Mutations in a minibinder directed at a STAS domain

The starting design is a helical minibinder of 72 residues, for which modelling finds no reliable placement on its target, a STAS domain-containing protein from Pseudomonadota.

Target: MQIKTDDYDITFDATTHVIICKGSLLLSGSDEYAPLLELMNQAAEQPIEELTLDVRGLEFLNSSGINTMTKFVINVRNKKNLQLAVIGYEQVPWQVRLLKNLQRLMPTLTLQLE

Starting design: QEEEEEENEEDFEEFELYQFFKPFAQLYRLLQEEGLSGEEALEFLREFFAFFSEEEFEKAFRIFVKYLDEKQ

Predicted starting complex, target first:
């Protein structure tokens, strides 16, 4: 599953069970983010025990994108038997802030800062 | 509908704050539906307010409440 534009590339790799986010997510609102959220939620619906969200390739994420990421994590948390790992760069302060805050919402997620 | 960051002089404060906090107003309500208190939801959102001084946070909060009223 993939949504790719000149500005961003969101891919779910069904072999590794990783959602890979690359580029700049600057969409104006939840309606525009809906296809990306659907892709991510469909990844969470796969018959898998572990899912990974990799945001290392994200250069920018606006407030609507933060909202979208938070909605995704709420959905995963509510499934109860799906383990989530999130990956970001320790040297990218907004990635660290996003992922640590998501961990406060879902304490069982595994945070990997590289 | 195309996305733009609005940086016009006259509109910057109100328009930028409204556009920035509109998604957080939606999220604030969703978090409470998921079981967080209003205080817990605001604490969650606070981590994303690091871009604002305390005065800007108070302005943003008033815009946030205004957005909630608009959606009612």
């Amino acid at each position: 599953m993939q949504i790719k534009t000149d500005d961003y590339d969101i891919t779910f790799d069904a072999t590794t069970h990783v959602i890979i986010c690359k580029g700049s997510l600057l969409l104006s609102g939840s309606d525009e983010y809906a296809p990306l959220l659907e892709l991510m939620n469909q990844a969470a619906e796969q018959p898998i025990e572990e899912l990974t969200l990799d945001v290392r390739g994200l250069e920018f994420l606006n407030s609507s994108g933060i909202n979208t990421m938070t909605k995704f994590v709420i959905n995963v948390r509510n499934k109860k038997n799906l383990q989530l790992a999130v990956i970001g760069y320790e040297q990218v302060p907004w990635q660290v802030r996003l992922l640590k805050n998501l961990q406060r919402l879902m304490p069982t997620l595994t945070l990997q800062l590289e | 509908q195309e996305e733009e960051e609005e940086e016009n002089e006259e509109d910057f404060e109100e328009f930028e704050l409204y556009q920035f906090f509109k998604p957080f107003a939606q999220l604030y309500r969703l978090l409470q539906e998921e079981g967080l208190s209003g205080e817990e939801a605001l604490e969650f959102l606070r981590e994303f307010f690091a871009f604002f001084s305390e005065e800007e946070f108070e302005k943003a909060f008033r815009i946030f409440v205004k957005y909630l009223d608009e959606k009612q």

All structures and binding effects described here are computed, not measured. Each design is made from, and compared with, the best one so far, called the template. Mutations always refer to the binder.

1. Once L30Y+L36F is made, the binder is predicted to grip the target more tightly than the starting design does. A defined complex emerges, with Y30 of helix 1 against target K71 and I74, and F36 of the following loop against target I74, R77 and L105. The rings plausibly cover this partly hydrophobic patch better than leucines, though neither is tested alone. This design becomes the template.

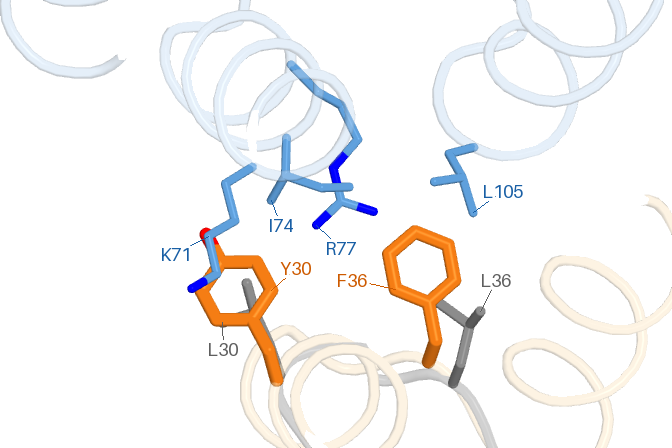
L30Y+L36F beside target K71, I74, R77 and L105, with old side chains gray, new ones orange and target residues blue. Dashes in these pictures mark polar contacts in a single prediction; the text counts only contacts that most of the models share.

2. Introducing F20M+F44W lowers the predicted affinity, and the binder's placement becomes uncertain. In the template, F20 of helix 1 meets target S63, while F44 of helix 2 nestles among target T70, N101, L102 and L105. Tryptophan may be too bulky there, but the methionine could also be responsible. The template is kept.

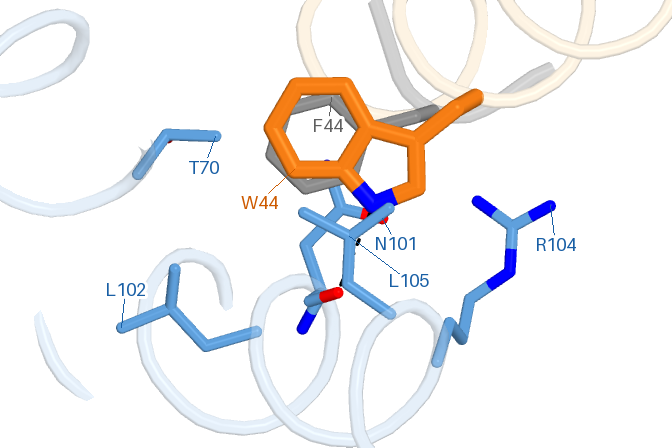
F44W with target T70, N101, L102, R104 and L105.

3. Carrying F48I+F51I, the design is predicted to be a stronger binder than the template. In helix 2, position 48 keeps target I66 but releases L98 and N101, while the previously unengaged position 51 reaches target R97 and L98. Binder E47 gains a salt bridge to R97 and F52 meets target N62, although F20 loses a backbone hydrogen bond to target S63. Smaller, branched side chains may seat the helix better. Both are retained.

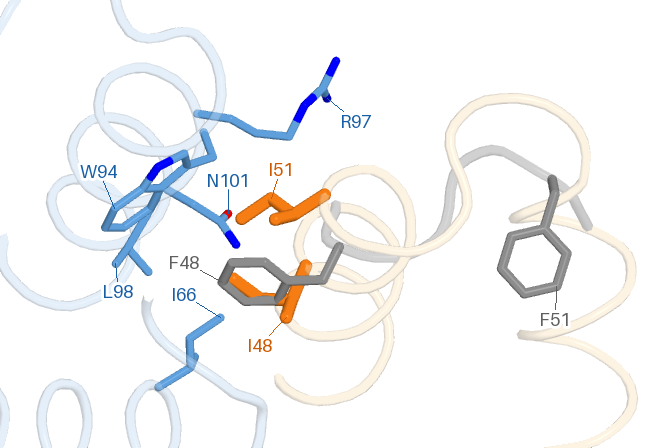
F48I+F51I with target I66, W94, R97, L98 and N101.

4. Relative to the template, F36M+E43N makes the modelled interaction far weaker, leaving no dependable complex. The mutations remove both the loop's ring from target I74, R77 and L105 and the charge with which E43, in helix 2, pairs with target R104. Either loss could matter, and neither mutation is kept.

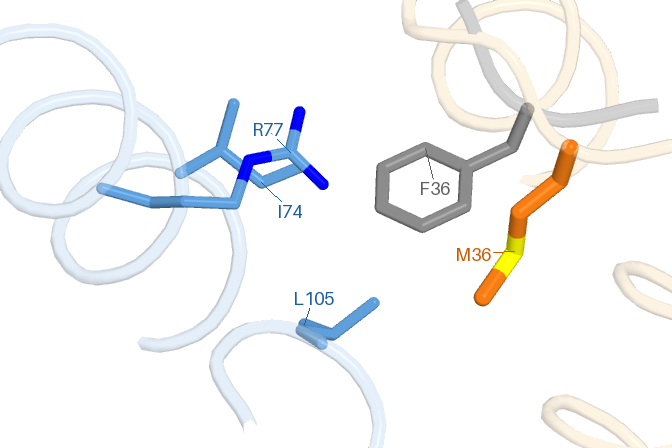
F36M with target I74, R77 and L105.

5. For F20L+E43D, the predicted effect on binding is roughly neutral. L20 only grazes target S63, and the shorter D43 brushes target R104 without a salt bridge. Binder F52 picks up S63 as P23 leaves target S64. Neither the ring at 20 nor that salt bridge therefore seems essential. The template stands.

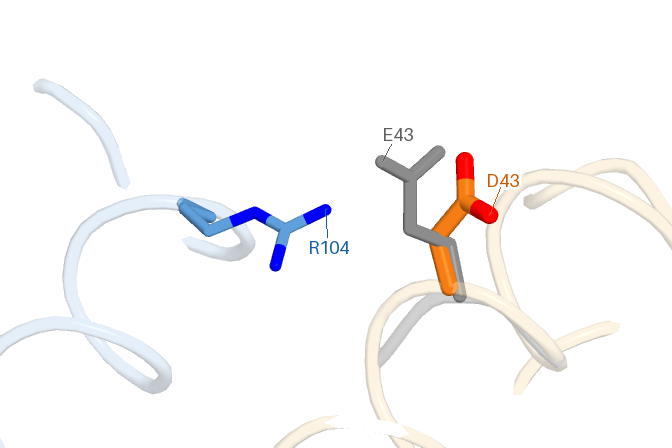
E43D with target R104.

6. With L31A+E43L+E47D in place, the binder is expected to hold the target far more loosely, and it finds no settled position. Alanine removes most of the helix 1 side chain touching target I74 and L105, leucine cannot pair with target R104, and aspartate may fall short of target R97. Their effects cannot be separated, and all are discarded.

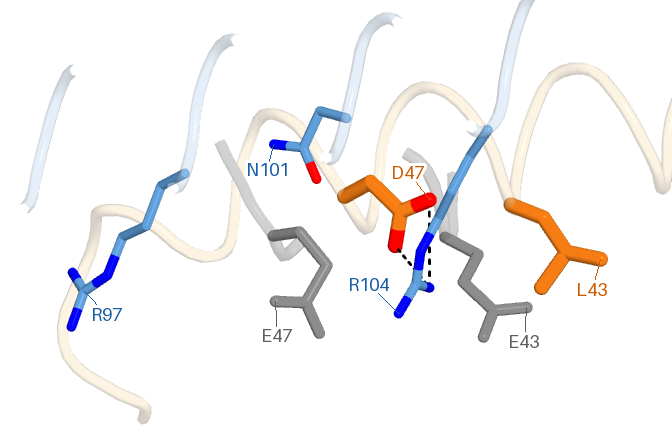
E47D+E43L with target R97, N101 and R104.

7. Introducing P23H+A50K leaves the predicted affinity about unchanged. In helix 1, H23 hydrogen-bonds to target S63 and S64, where proline simply rested, and keeps a backbone hydrogen bond to target N67. In helix 2, K50 touches target R97 as alanine did, but brings positive charges together. Both changes may be minor, or they may cancel. The template stays.

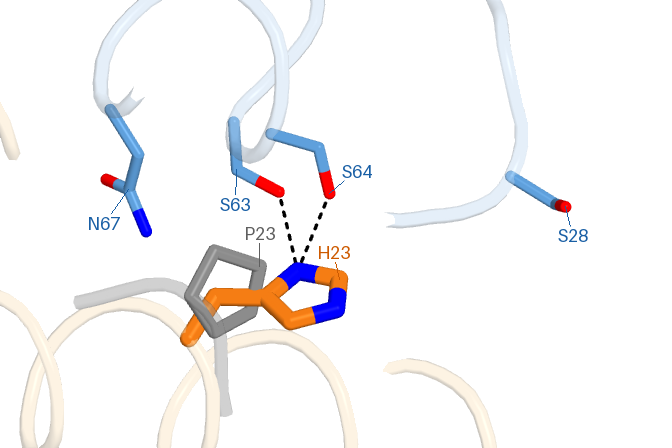
P23H with target S28, S63, S64 and N67.

8. Carrying P23L+F44Q+F52Y, the design is predicted to be a much weaker binder, with no trustworthy docking. Polar glutamine replaces the ring against target L102 and L105, a plausible cost. However, the proline beside target S63 and S64 also goes, and the helix 2 ring beside target N62 and I66 acquires a hydroxyl. None is carried forward.

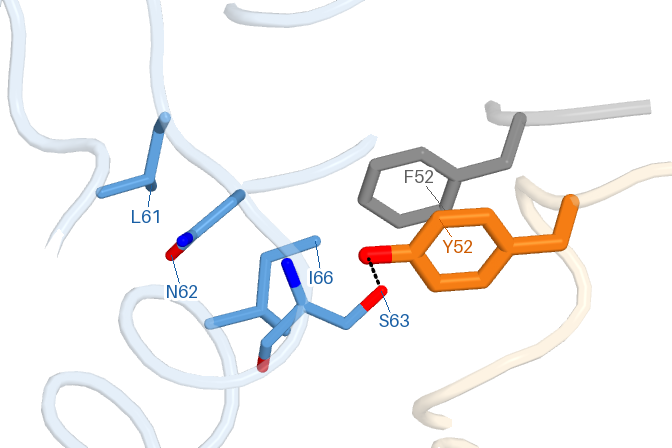
F52Y with target L61, N62, S63 and I66.

9. Relative to the template, P23K+E34D+I48M makes the computed interaction far weaker, and the placement is lost. Binder E34, in helix 1, lies against target I74 and hydrogen-bonds to R77 and N78, a reach aspartate may lack. Flexible side chains also replace compact P23 and the I48 that meets target I66. The cause is unresolved, and the template remains.

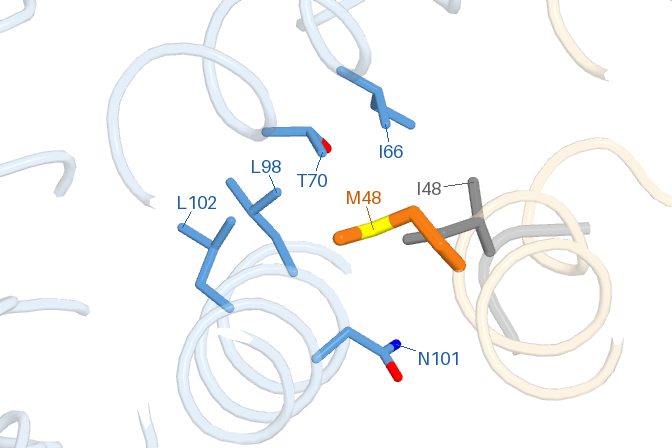
I48M with target I66, T70, L98, N101 and L102.

10. For P23Y+L31M+F36W, the predicted effect is strongly unfavorable, with no reliable complex. Larger rings now occupy position 23, by target S63 and S64, and position 36, by target I74, R77 and L105, which shares its patch with the new M31. Crowding is possible but not demonstrated. The design is set aside.

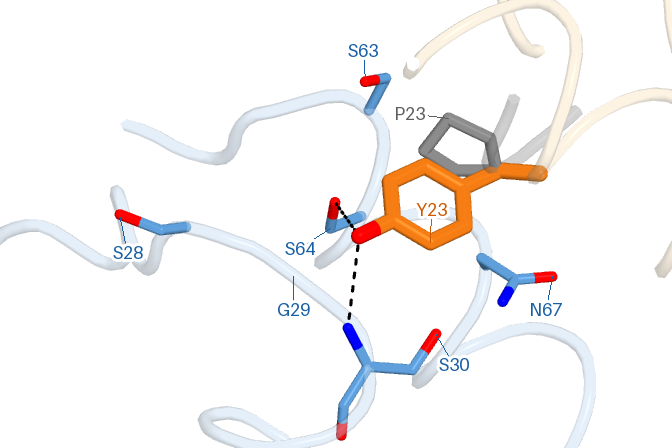
P23Y with target S28, G29, S30, S63, S64 and N67.

11. Once A50K+K71N is made, the modelled grip is tighter than the template's. K50 again lies against the like-charged target R97, and binder position 71, near the C-terminus, makes no persistent contact before or after. Binder I48 regains target L98, while L31 leaves target L105 and F44 loses a backbone hydrogen bond to target N101. These shifts do not clearly explain the gain. This is the new template.

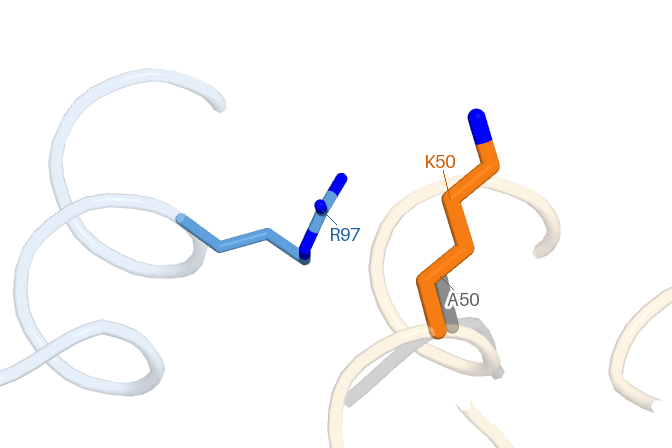
A50K with target R97.

12. Introducing A41S+F49M+A60V increases the predicted affinity. Positions 41 and 49 in helix 2 and 60 in helix 3 have no lasting target contact, before or after. Yet binder L31 recovers target L105, I48 reaches target N101, and E47 adds a backbone hydrogen bond to target R97. The effect is presumably indirect, perhaps through how the helices fit together. All are retained.

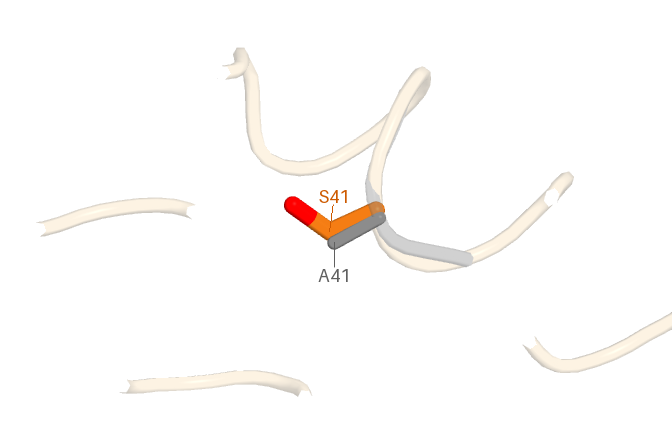
A41S, with no target residue close enough to be drawn.

13. Carrying E7L+P23R+F24M, the design is predicted to bind more weakly than the template. Within helix 1, L7 stays clear of the target, R23 keeps the backbone bond to target N67 but loses proline's fit against S63 and S64, and M24 only skims target S63 and N67, where phenylalanine met S63 and I66. Binder L31 also leaves target I74, and the latest contacts of E47 and I48 disappear, suggesting a wider loosening. The template is unchanged.

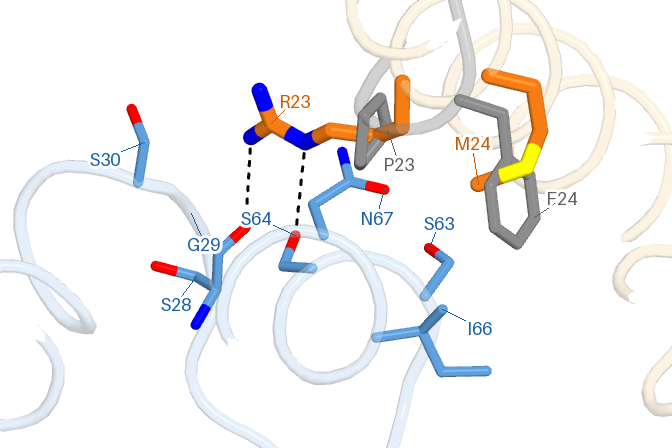
P23R+F24M with target S28, G29, S30, S63, S64, I66 and N67.

14. Relative to the template, F24L+K59E makes the predicted interaction stronger. L24 keeps target S63 but gives up I66, and position 59 in helix 3 remains off the interface. Binder E47 loses its backbone bond to target R97, and I48 leaves target N101. The contacts do not account for the improvement, but a ring at 24 appears dispensable. This design becomes the template.

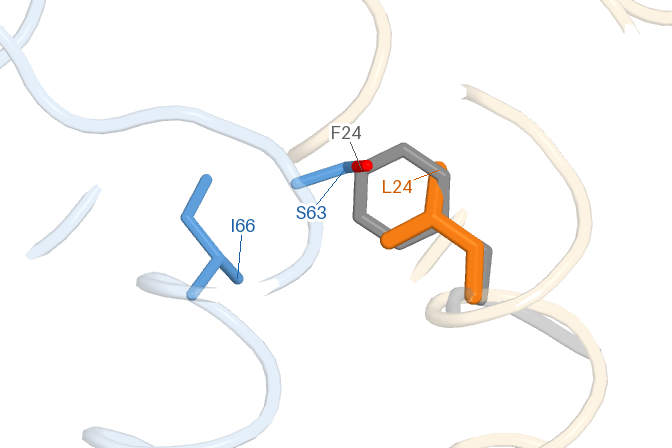
F24L with target S63 and I66.

15. For P23R+F64V, the predicted effect is strongly unfavorable. V64, in helix 3, does not engage the target. R23 hydrogen-bonds to target S64 and the S28 backbone but abandons S63 and N67. Binder F20 loses a backbone bond to S63, L24 leaves S63, and L31 leaves target I74. Gains elsewhere, including a salt bridge from E34 to target R77, do not compensate. Both mutations are dropped.

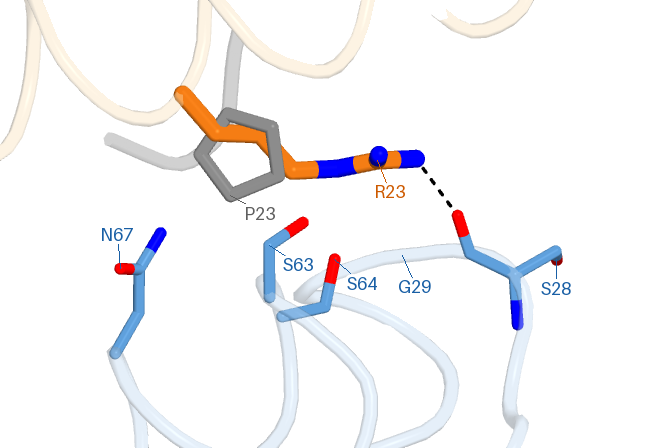
P23R with target S28, G29, S63, S64 and N67.

16. With P23R+F52Y in place, the binder is expected to grip far more loosely than the template does. Y52 keeps target N62 and I66 and adds hydrogen bonds to the backbone of L61, N62 and S63. However, R23 again turns to target S28 and S64, with the same losses at binder F20, L24 and L31. The extra bonds do not rescue the design, which is not kept.

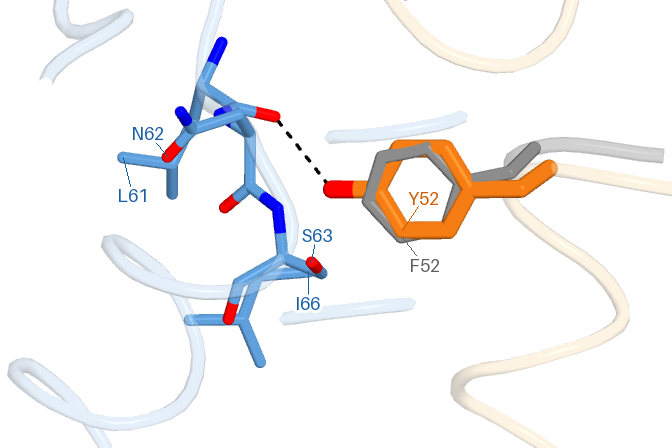
F52Y with target L61, N62, S63 and I66.

17. Introducing P23R+Q72E sharply decreases the predicted affinity. The terminal position 72 stays out of the interface, while R23 bonds to target S28 and S64 and the same helix 1 contacts vanish. This recurrence with different accompanying mutations points to arginine, which probably disturbs the seating of helix 1, although it is never tested alone. The template is kept.

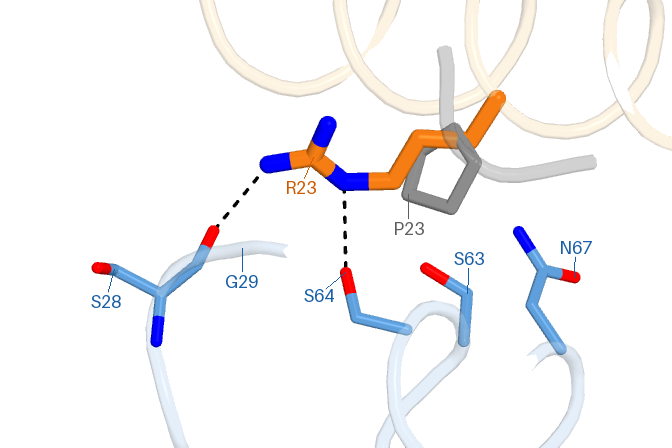
P23R with target S28, G29, S63, S64 and N67.

The best design overall is design 14, which carries F24L+L30Y+L36F+A41S+F48I+F49M+A50K+F51I+K59E+A60V+K71N. It has a confidently modelled interface and is predicted to bind far better than the starting design.

Final design: QEEEEEENEEDFEEFELYQFFKPLAQLYRYLQEEGFSGEESLEFLREIMKIFSEEEFEEVFRIFVKYLDENQ

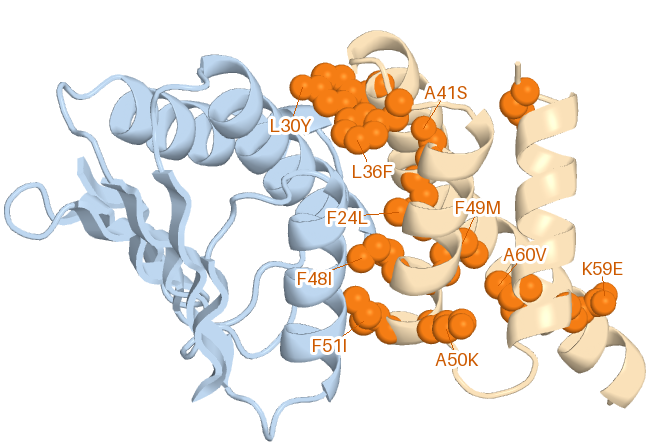
The whole final complex, with the target pale blue, the binder pale orange and side chains that differ from the start as orange spheres.

For this target, the predictions favor a largely hydrophobic face built from two helices and their connecting loop. Binder Y30 and F36, supported by L31, cover the patch around target I74, and F44 sits among target T70, N101, L102 and L105. Branched I48 and I51, together with F52, suit the surface formed by target N62, I66, W94, R97 and L98. Long acidic side chains serve the polar edges, with E34 at target N78 and E47 at target R97. Near target S63, S64 and N67, compact proline is favored at 23, with histidine apparently tolerated, flanked by hydrophobic F20, L24 and L27.

The predictions argue most clearly against arginine at 23. More tentatively, since the mutations come in groups, they disfavor leucine, lysine or tyrosine there, replacing the phenylalanines at 36 and 44, altering L31, shortening E34 or E47, and removing the acid at 43. Added hydrogen bonds are no assurance of better predicted binding when the close fit of helix 1 is lost, and positions away from the interface are also worth varying.